User: How does this starting minibinder sit on its target, 2-C-methyl-D-erythritol 2,4-cyclodiphosphate synthase from Chlamydia felis?

Target: MNAEKDSPLPKPQWVYRVGIGQDSHRFLSESSAKPCILAGVIFENSPGFQANSDGDIVFHAICNAISSVTHRIILGDVADELFHTRGITDSSIYLSEAIKSLKPNQLISHVAITIEGNRPKFLPKLSAMRQSIASALNISLGSVGITATSGEGLSDFGCGDGVQCFCVLTVMEYCG

Starting binder: QKKENDWSPEMKEAAEKYLKEFGLEGNKNVVRFIRYNPKDEKELKDFLEWYVENFGDEEQRRRRRRRR

Backbone model:
Amino acid sequence: MNAEKDSPLPKPQWVYRVGIGQDSHRFLSESSAKPCILAGVIFENSPGFQANSDGDIVFHAICNAISSVTHRIILGDVADELFHTRGITDSSIYLSEAIKSLKPNQLISHVAITIEGNRPKFLPKLSAMRQSIASALNISLGSVGITATSGEGLSDFGCGDGVQCFCVLTVMEYCG
Amino acid sequence: QKKENDWSPEMKEAAEKYLKEFGLEGNKNVVRFIRYNPKDEKELKDFLEWYVENFGDEEQRRRRRRRR
């Protein structure tokens, strides 16, 4: 009736963690030839973003969300190293580094994204963006959600000066 | 620090078989997970079955149904 009766509570098999990340960039001029890329998808009717990289605000927000779980900085550290030493501007490579920083007992379970911008028109390409994110993260399409809002002119993003993205994602961590 | 499983050749072969069976052989994250976490063939199969059911895509779930 002593130590055996006082057995510890069952250890949970999974612990769930939440990451949040943000990114934003200003548009280049209308005359710029730099492509507008969001979640690895090209938006043909918009100039690109002012950034050292390809300016993929969505992949960057995902990187930051992962970093908020792992405590390993990708943007502003690893990505800067890749840019300055190897000329890498492809944000999918930055995202791959973020994924590698997850522990072996950690799996991303769901990714929720919101985008604010008066332009480009997000709706026609939301499905392609979801598929691109799902492929990049090796998760199912059903585990990726995106909402978009024009911002209604209430912010610099809503006035068309740039785009902002927030990403919230869940990580399940195996404890068994 | 979590250590990678020290699997027998038979267990490694089973893992390759189940990954293909469940349509997860190309999922680097799942492949990495099973190298560290399930301790035996039963746990491995149970995890992959659970993962496909809850997080799998249409094709992965279809492979599971045909298996039955």
């Amino acid at each position: 009736m002593n130590a055996e009766k006082d057995s510890p509570l069952p250890k949970p098999q999974w612990v769930y963690r939440v990451g949040i990340g943000q990114d934003s960039h200003r548009f280049l001029s209308e005359s710029s030839a730099k492509p507008c890329i969001l979640a690895g998808v090209i938006f043909e009717n918009s100039p690109g973003f002012q950034a050292n990289s390809d300016g993929d605000i969505v992949f960057h927000a995902i990187c930051n969300a992962i970093s908020s779980v792992t405590h390993r900085i990708i943007l502003g550290d690893v990505a800067d190293e890749l840019f300055h030493t190897r000329g890498i501007t492809d944000s999918s490579i930055y995202l791959s580094e973020a994924i590698k920083s997850l522990k072996p007992n950690q799996l991303i379970s769901h990714v929720a994204i919101t985008i604010e911008g008066n332009r480009p028109k997000f709706l026609p390409k939301l499905s392609a963006m979801r598929q691109s994110i799902a492929s990049a993260l090796n998760i199912s399409l059903g585990s990726v959600g995106i909402t978009a809002t024009s911002g209604e002119g209430l912010s610099d993003f809503g006035c068309g000066d740039g785009v902002q993205c927030f990403c919230v994602l869940t990580v399940m961590e195996y404890c068994g | 620090q979590k250590k990678e499983n020290d699997w027998s050749p038979e267990m490694k072969e089973a893992a390759e078989k189940y990954l293909k069976e469940f349509g997860l052989e190309g999922n680097k994250n799942v492949v990495r997970f099973i190298r560290y976490n399930p301790k035996d063939e039963k746990e491995l199969k149970d995890f992959l079955e659970w993962y496909v059911e809850n997080f799998g895509d249409e094709e992965q779930r279809r492979r599971r149904r045909r298996r039955r």

Advisor: All structures and outcomes here are computed, not measured. The binder's second and third helices lay Phe33, Phe47, Trp50, Tyr51 and Phe55 across target strands bearing Trp14, Leu107, Met172 and Tyr174. Binder Arg32, Tyr36 and Asn37 meet the target loop around Pro104, while Asn27 and Asn29 hydrogen-bond to the backbone of target Asn138 and Leu137. Each candidate is built on and compared with the template, the best design so far.

User: Does the replacement F55I make the binder bind more tightly?

Advisor: No, predicted binding is weaker. In the third helix, Phe55 rests against target Ser109 and Met172. Isoleucine keeps Met172 and the backbone hydrogen bond to target Ser140 but misses Ser109, and binder Tyr51 loses Met172. The shorter, branched side chain probably covers this patch less well.

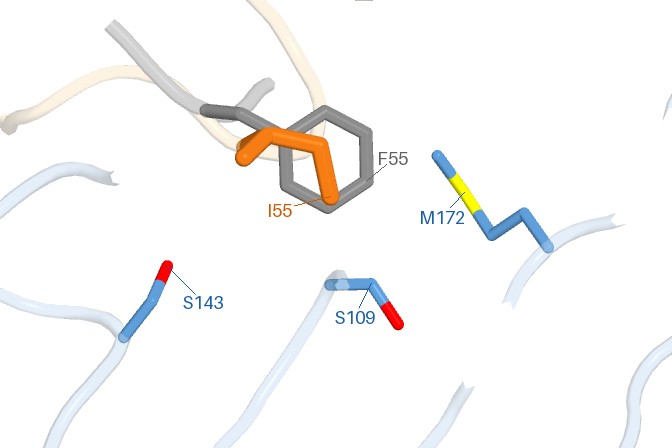
F55I beside target Ser109, Ser143 and Met172, with the old side chain gray, the new one orange and target residues blue. Here and below, any dashes link polar atoms that lie close in one sampled model; the description keeps to bonds found in a majority of the models.

User: Could Y36V, W50Y, G56Q and D57N give a tighter hold?

Advisor: No, the predicted hold is far looser, with no reliable placement on the target. The rings that meet target Pro104, Trp14 and Met172 are swapped for smaller groups, and two loop residues near target Ser140 change. Blame cannot be assigned among them.

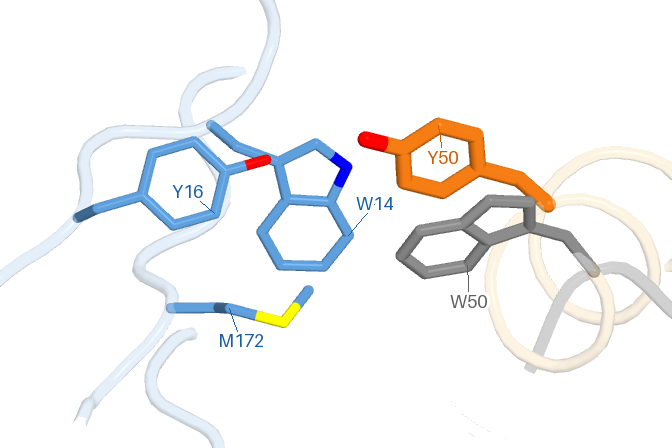
W50Y with target Trp14, Tyr16 and Met172.

User: What is the verdict on W50V: tighter, looser or the same?

Advisor: Looser, by prediction. Binder Trp50 lies against target Trp14 and Met172, whereas valine touches nothing consistently. It is hydrophobic, but apparently too short to reach them from the third helix.

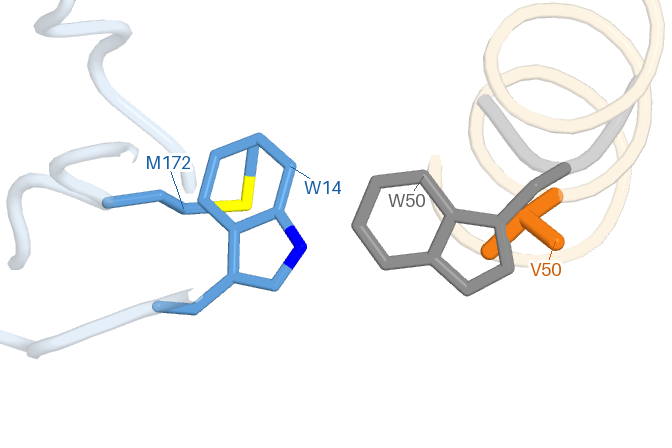
W50V with target Trp14 and Met172.

User: Does R32L send binding up, down or leave it flat?

Advisor: Down, as modelled. Binder Arg32 leans on target Pro104 and hydrogen-bonds to the backbone of Lys100 and Leu102. Leucine keeps none of this, plausibly because exposed backbone carbonyls call for a long side chain with hydrogen-bond donors.

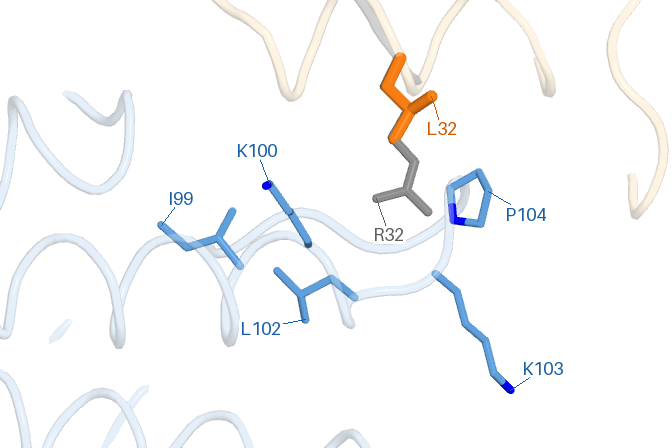
R32L with target Ile99, Lys100, Leu102, Lys103 and Pro104.

User: What follows from Q1E, I34T, W50M and D57T?

Advisor: Improvement, in the prediction. Binder Met50, long and flexible, still reaches target Trp14, though it gives up Met172. Positions 1 and 34 have no lasting target contact before or after, and position 57 still grazes target Ser140. These contacts do not explain the gain, and no single replacement can claim it. All four enter the template.

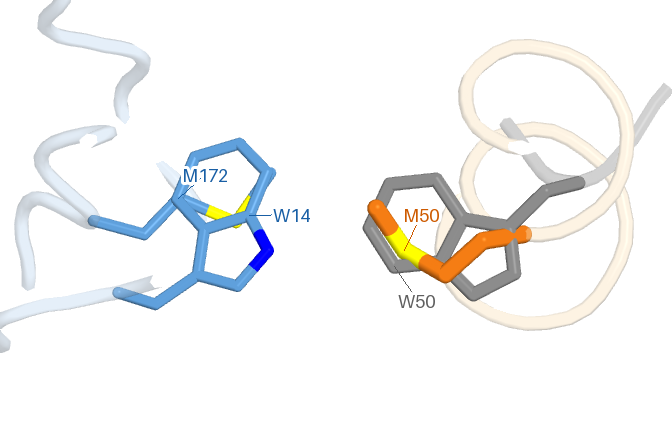
W50M with target Trp14 and Met172.

User: Do N37H and F47Y bind more tightly than this template?

Advisor: No, predicted binding is much weaker, and the complex is uncertain. In the template, Asn37 hydrogen-bonds to the backbone of target Pro104, and Phe47 sits on target Trp14 and Leu107. A bulkier histidine might disrupt the former, or a hydroxyl might suit the latter's greasy surroundings poorly.

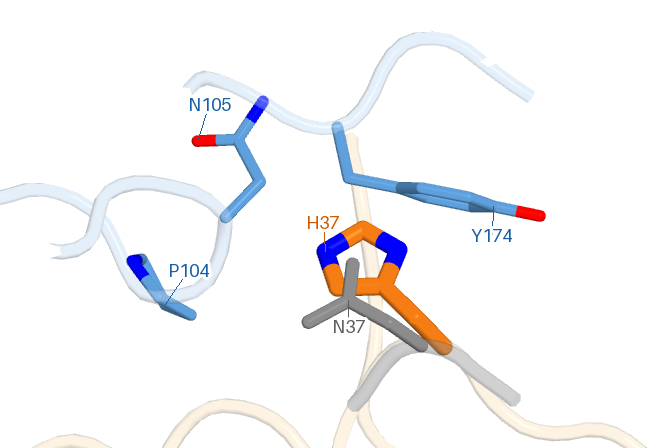
N37H with target Pro104, Asn105 and Tyr174.

User: Could N37G alone tighten the hold?

Advisor: No, a looser hold is expected. Glycine gives up the Pro104 bond and packing on target Asn105, and only brushes Tyr174. Binder Lys2, Val30 and Phe33 gain contacts, but Arg32 loses target Leu102, Phe33 loses Trp14 and Phe47 loses Leu107. Asparagine's amide may help keep the whole helix seated.

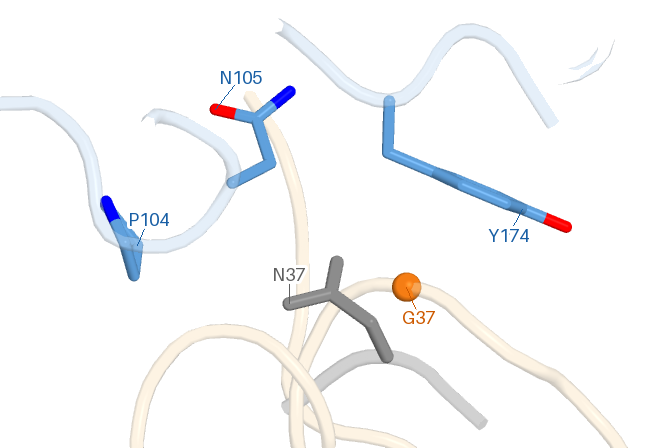
N37G with target Pro104, Asn105 and Tyr174.

User: Tighter, looser or the same with K2M and R61Q?

Advisor: Tighter, as computed. Near the binder's N terminus, Lys2 has no stable contact, while methionine settles against target Pro104 and Asn105. Position 61, in the fourth helix, stays off the interface. The new packing is a plausible cause, though it is not isolated. Both replacements carry forward.

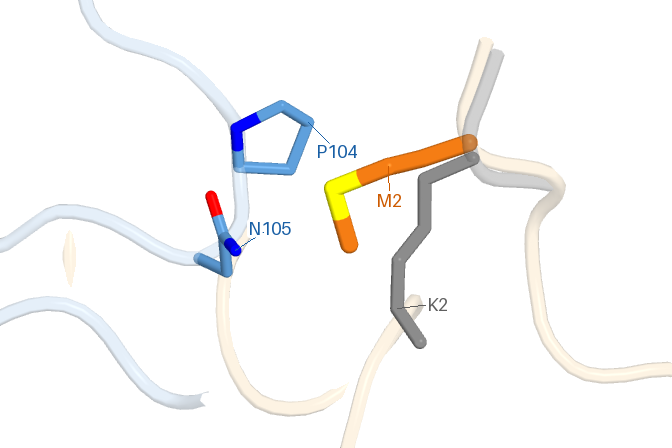
K2M with target Pro104 and Asn105.

User: Up, down or flat for P38M?

Advisor: Predicted binding goes up. Binder Pro38, in the loop after the second helix, does not engage the target. Methionine reaches target Tyr174, whose aromatic ring probably suits a flexible nonpolar partner. Met38 joins the template.

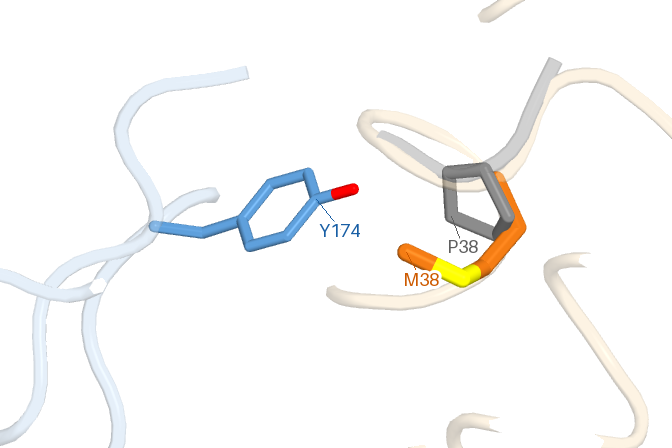
P38M with target Tyr174.

User: What word describes the effect of F33P and F47Y?

Advisor: Decline, and a steep one in the prediction, which finds no dependable binding position. Binder Phe33 spans target Trp14, Asn105, Leu107 and Tyr174. Proline removes that ring and may distort the helix, while Tyr47 adds polarity near target Trp14 and Leu107. Either could be responsible.

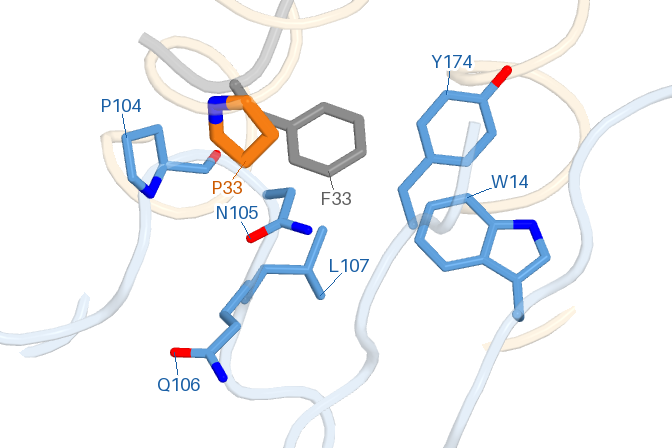
F33P with target Trp14, Pro104, Asn105, Gln106, Leu107 and Tyr174.

User: Is binding tighter with R32Q and F33L?

Advisor: No, it is predicted to be weaker. Gln32 still touches target Pro104 but loses the Leu102 bond. Leu33 keeps target Trp14, Asn105 and Leu107 but not Tyr174. Binder Val30 picks up Leu107, while Asn29 loses its bond to target Leu137. Both new side chains seem short of reach, but their effects cannot be separated.

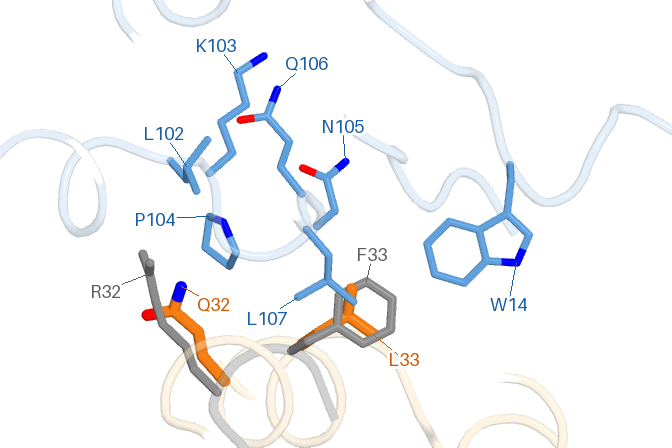
F33L and R32Q with target Trp14 and the stretch from Leu102 to Leu107.

User: Could Y36R give a tighter hold?

Advisor: No, the modelled hold is far looser. Arginine touches target Pro104 as tyrosine does, but binder Met2 loses target Asn105 and Arg32 loses its Leu102 bond. The contacts only partly explain so large a drop. A flat ring may suit proline better, and a positive charge near Arg32 may unsettle it.

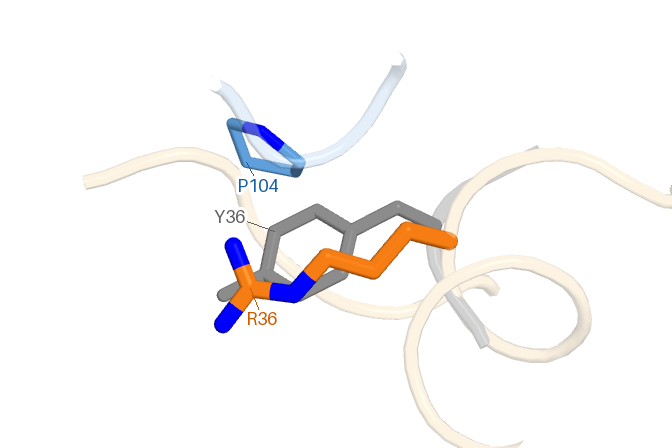
Y36R with target Pro104.

User: And the verdict on K28E?

Advisor: About the same predicted binding. Lysine and glutamate alike only skim target Asn138 from the start of the second helix, so charge seems to matter little here. The template keeps Lys28.

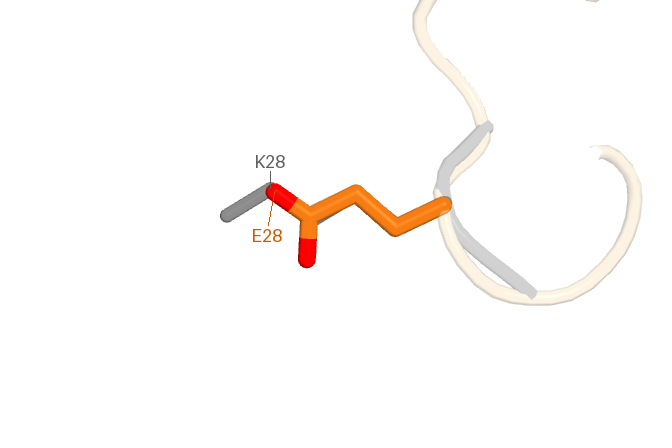
K28E, with no target residue close enough to be drawn.

User: Up, down or flat for F33L, Y36Q, G56A and T57I?

Advisor: Sharply down in the prediction, with no trustworthy arrangement of the complex. The binder loses the rings facing target Trp14 and Pro104, and the loop where Thr57 meets target Ser140 also changes. Reduced aromatic packing is a reasonable but unproven explanation.

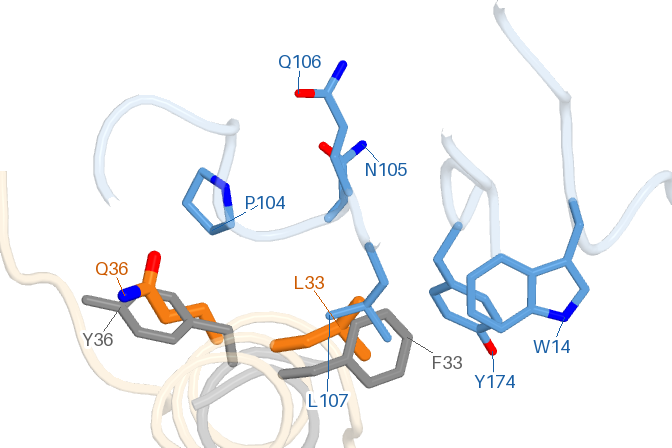
F33L and Y36Q with target Trp14, Pro104 to Leu107, and Tyr174.

User: What do K28R, F33Y, Y36K and E43R do?

Advisor: Decline, predicted to be large, leaving the binder's placement unresolved. Positions 28 and 43 only graze target Asn138 and Tyr174 in the template. That makes the hydroxyl added near target Leu107 and the lysine facing Pro104 likelier causes, though neither is isolated.

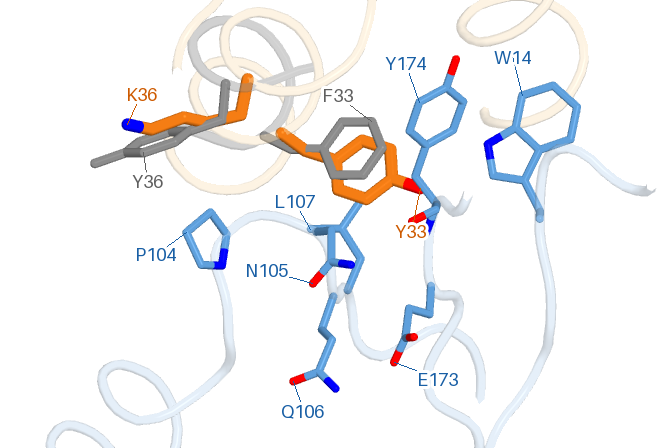
F33Y and Y36K with target Trp14, Pro104 to Leu107, Glu173 and Tyr174.

User: Do F33A, N37T, M50L and F55L make it bind more tightly?

Advisor: No, computed binding is weaker. Ala33 retains only target Leu107, Thr37 loses the Pro104 bond, Leu50 misses Trp14 and Leu55 misses Met172. Binder Glu43 gains a hydrogen bond to target Tyr174, but Arg32 loses its Leu102 bond, and Phe47 and Tyr51 leave Leu107. The combined thinning of contacts probably outweighs that gain.

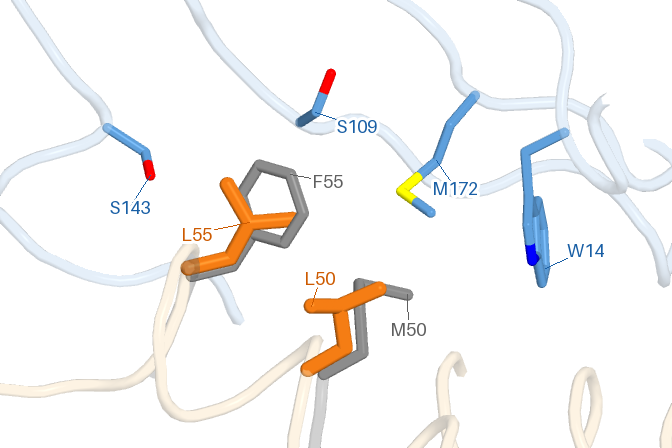
F55L and M50L with target Trp14, Ser109, Ser143 and Met172.

User: Which design is best overall?

Advisor: The one carrying Q1E, K2M, I34T, P38M, W50M, D57T and R61Q. It is predicted to bind far better than the start, with a confidently modelled interface.

Final binder: EMKENDWSPEMKEAAEKYLKEFGLEGNKNVVRFTRYNMKDEKELKDFLEMYVENFGTEEQQRRRRRRR

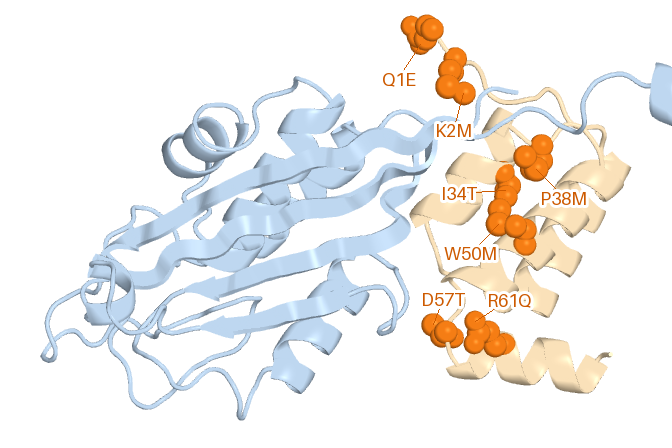
The final complex, with the target pale blue, the binder pale orange and side chains that differ from the start as orange spheres.

User: What does this target want from a binder?

Advisor: The predictions favor broad nonpolar cover of target Trp14, Leu107, Met172 and Tyr174, supplied by binder Phe33, Phe47, Tyr51 and Phe55. Position 50 seems to need enough reach to touch Trp14, as tryptophan and methionine have.

At the target's Pro104 loop, they favor a ring at binder position 36 and backbone hydrogen bonds from Arg32 and Asn37. Methionine at 38 extends the interface to target Tyr174, and methionine at 2 may help likewise at Pro104 and Asn105.

They disfavor shortening the side chains at 32, 37 or 55, valine at 50, and positive charge at 36. Replacing Phe33 or adding a hydroxyl at 47 also looks risky, though that evidence comes only from combined replacements.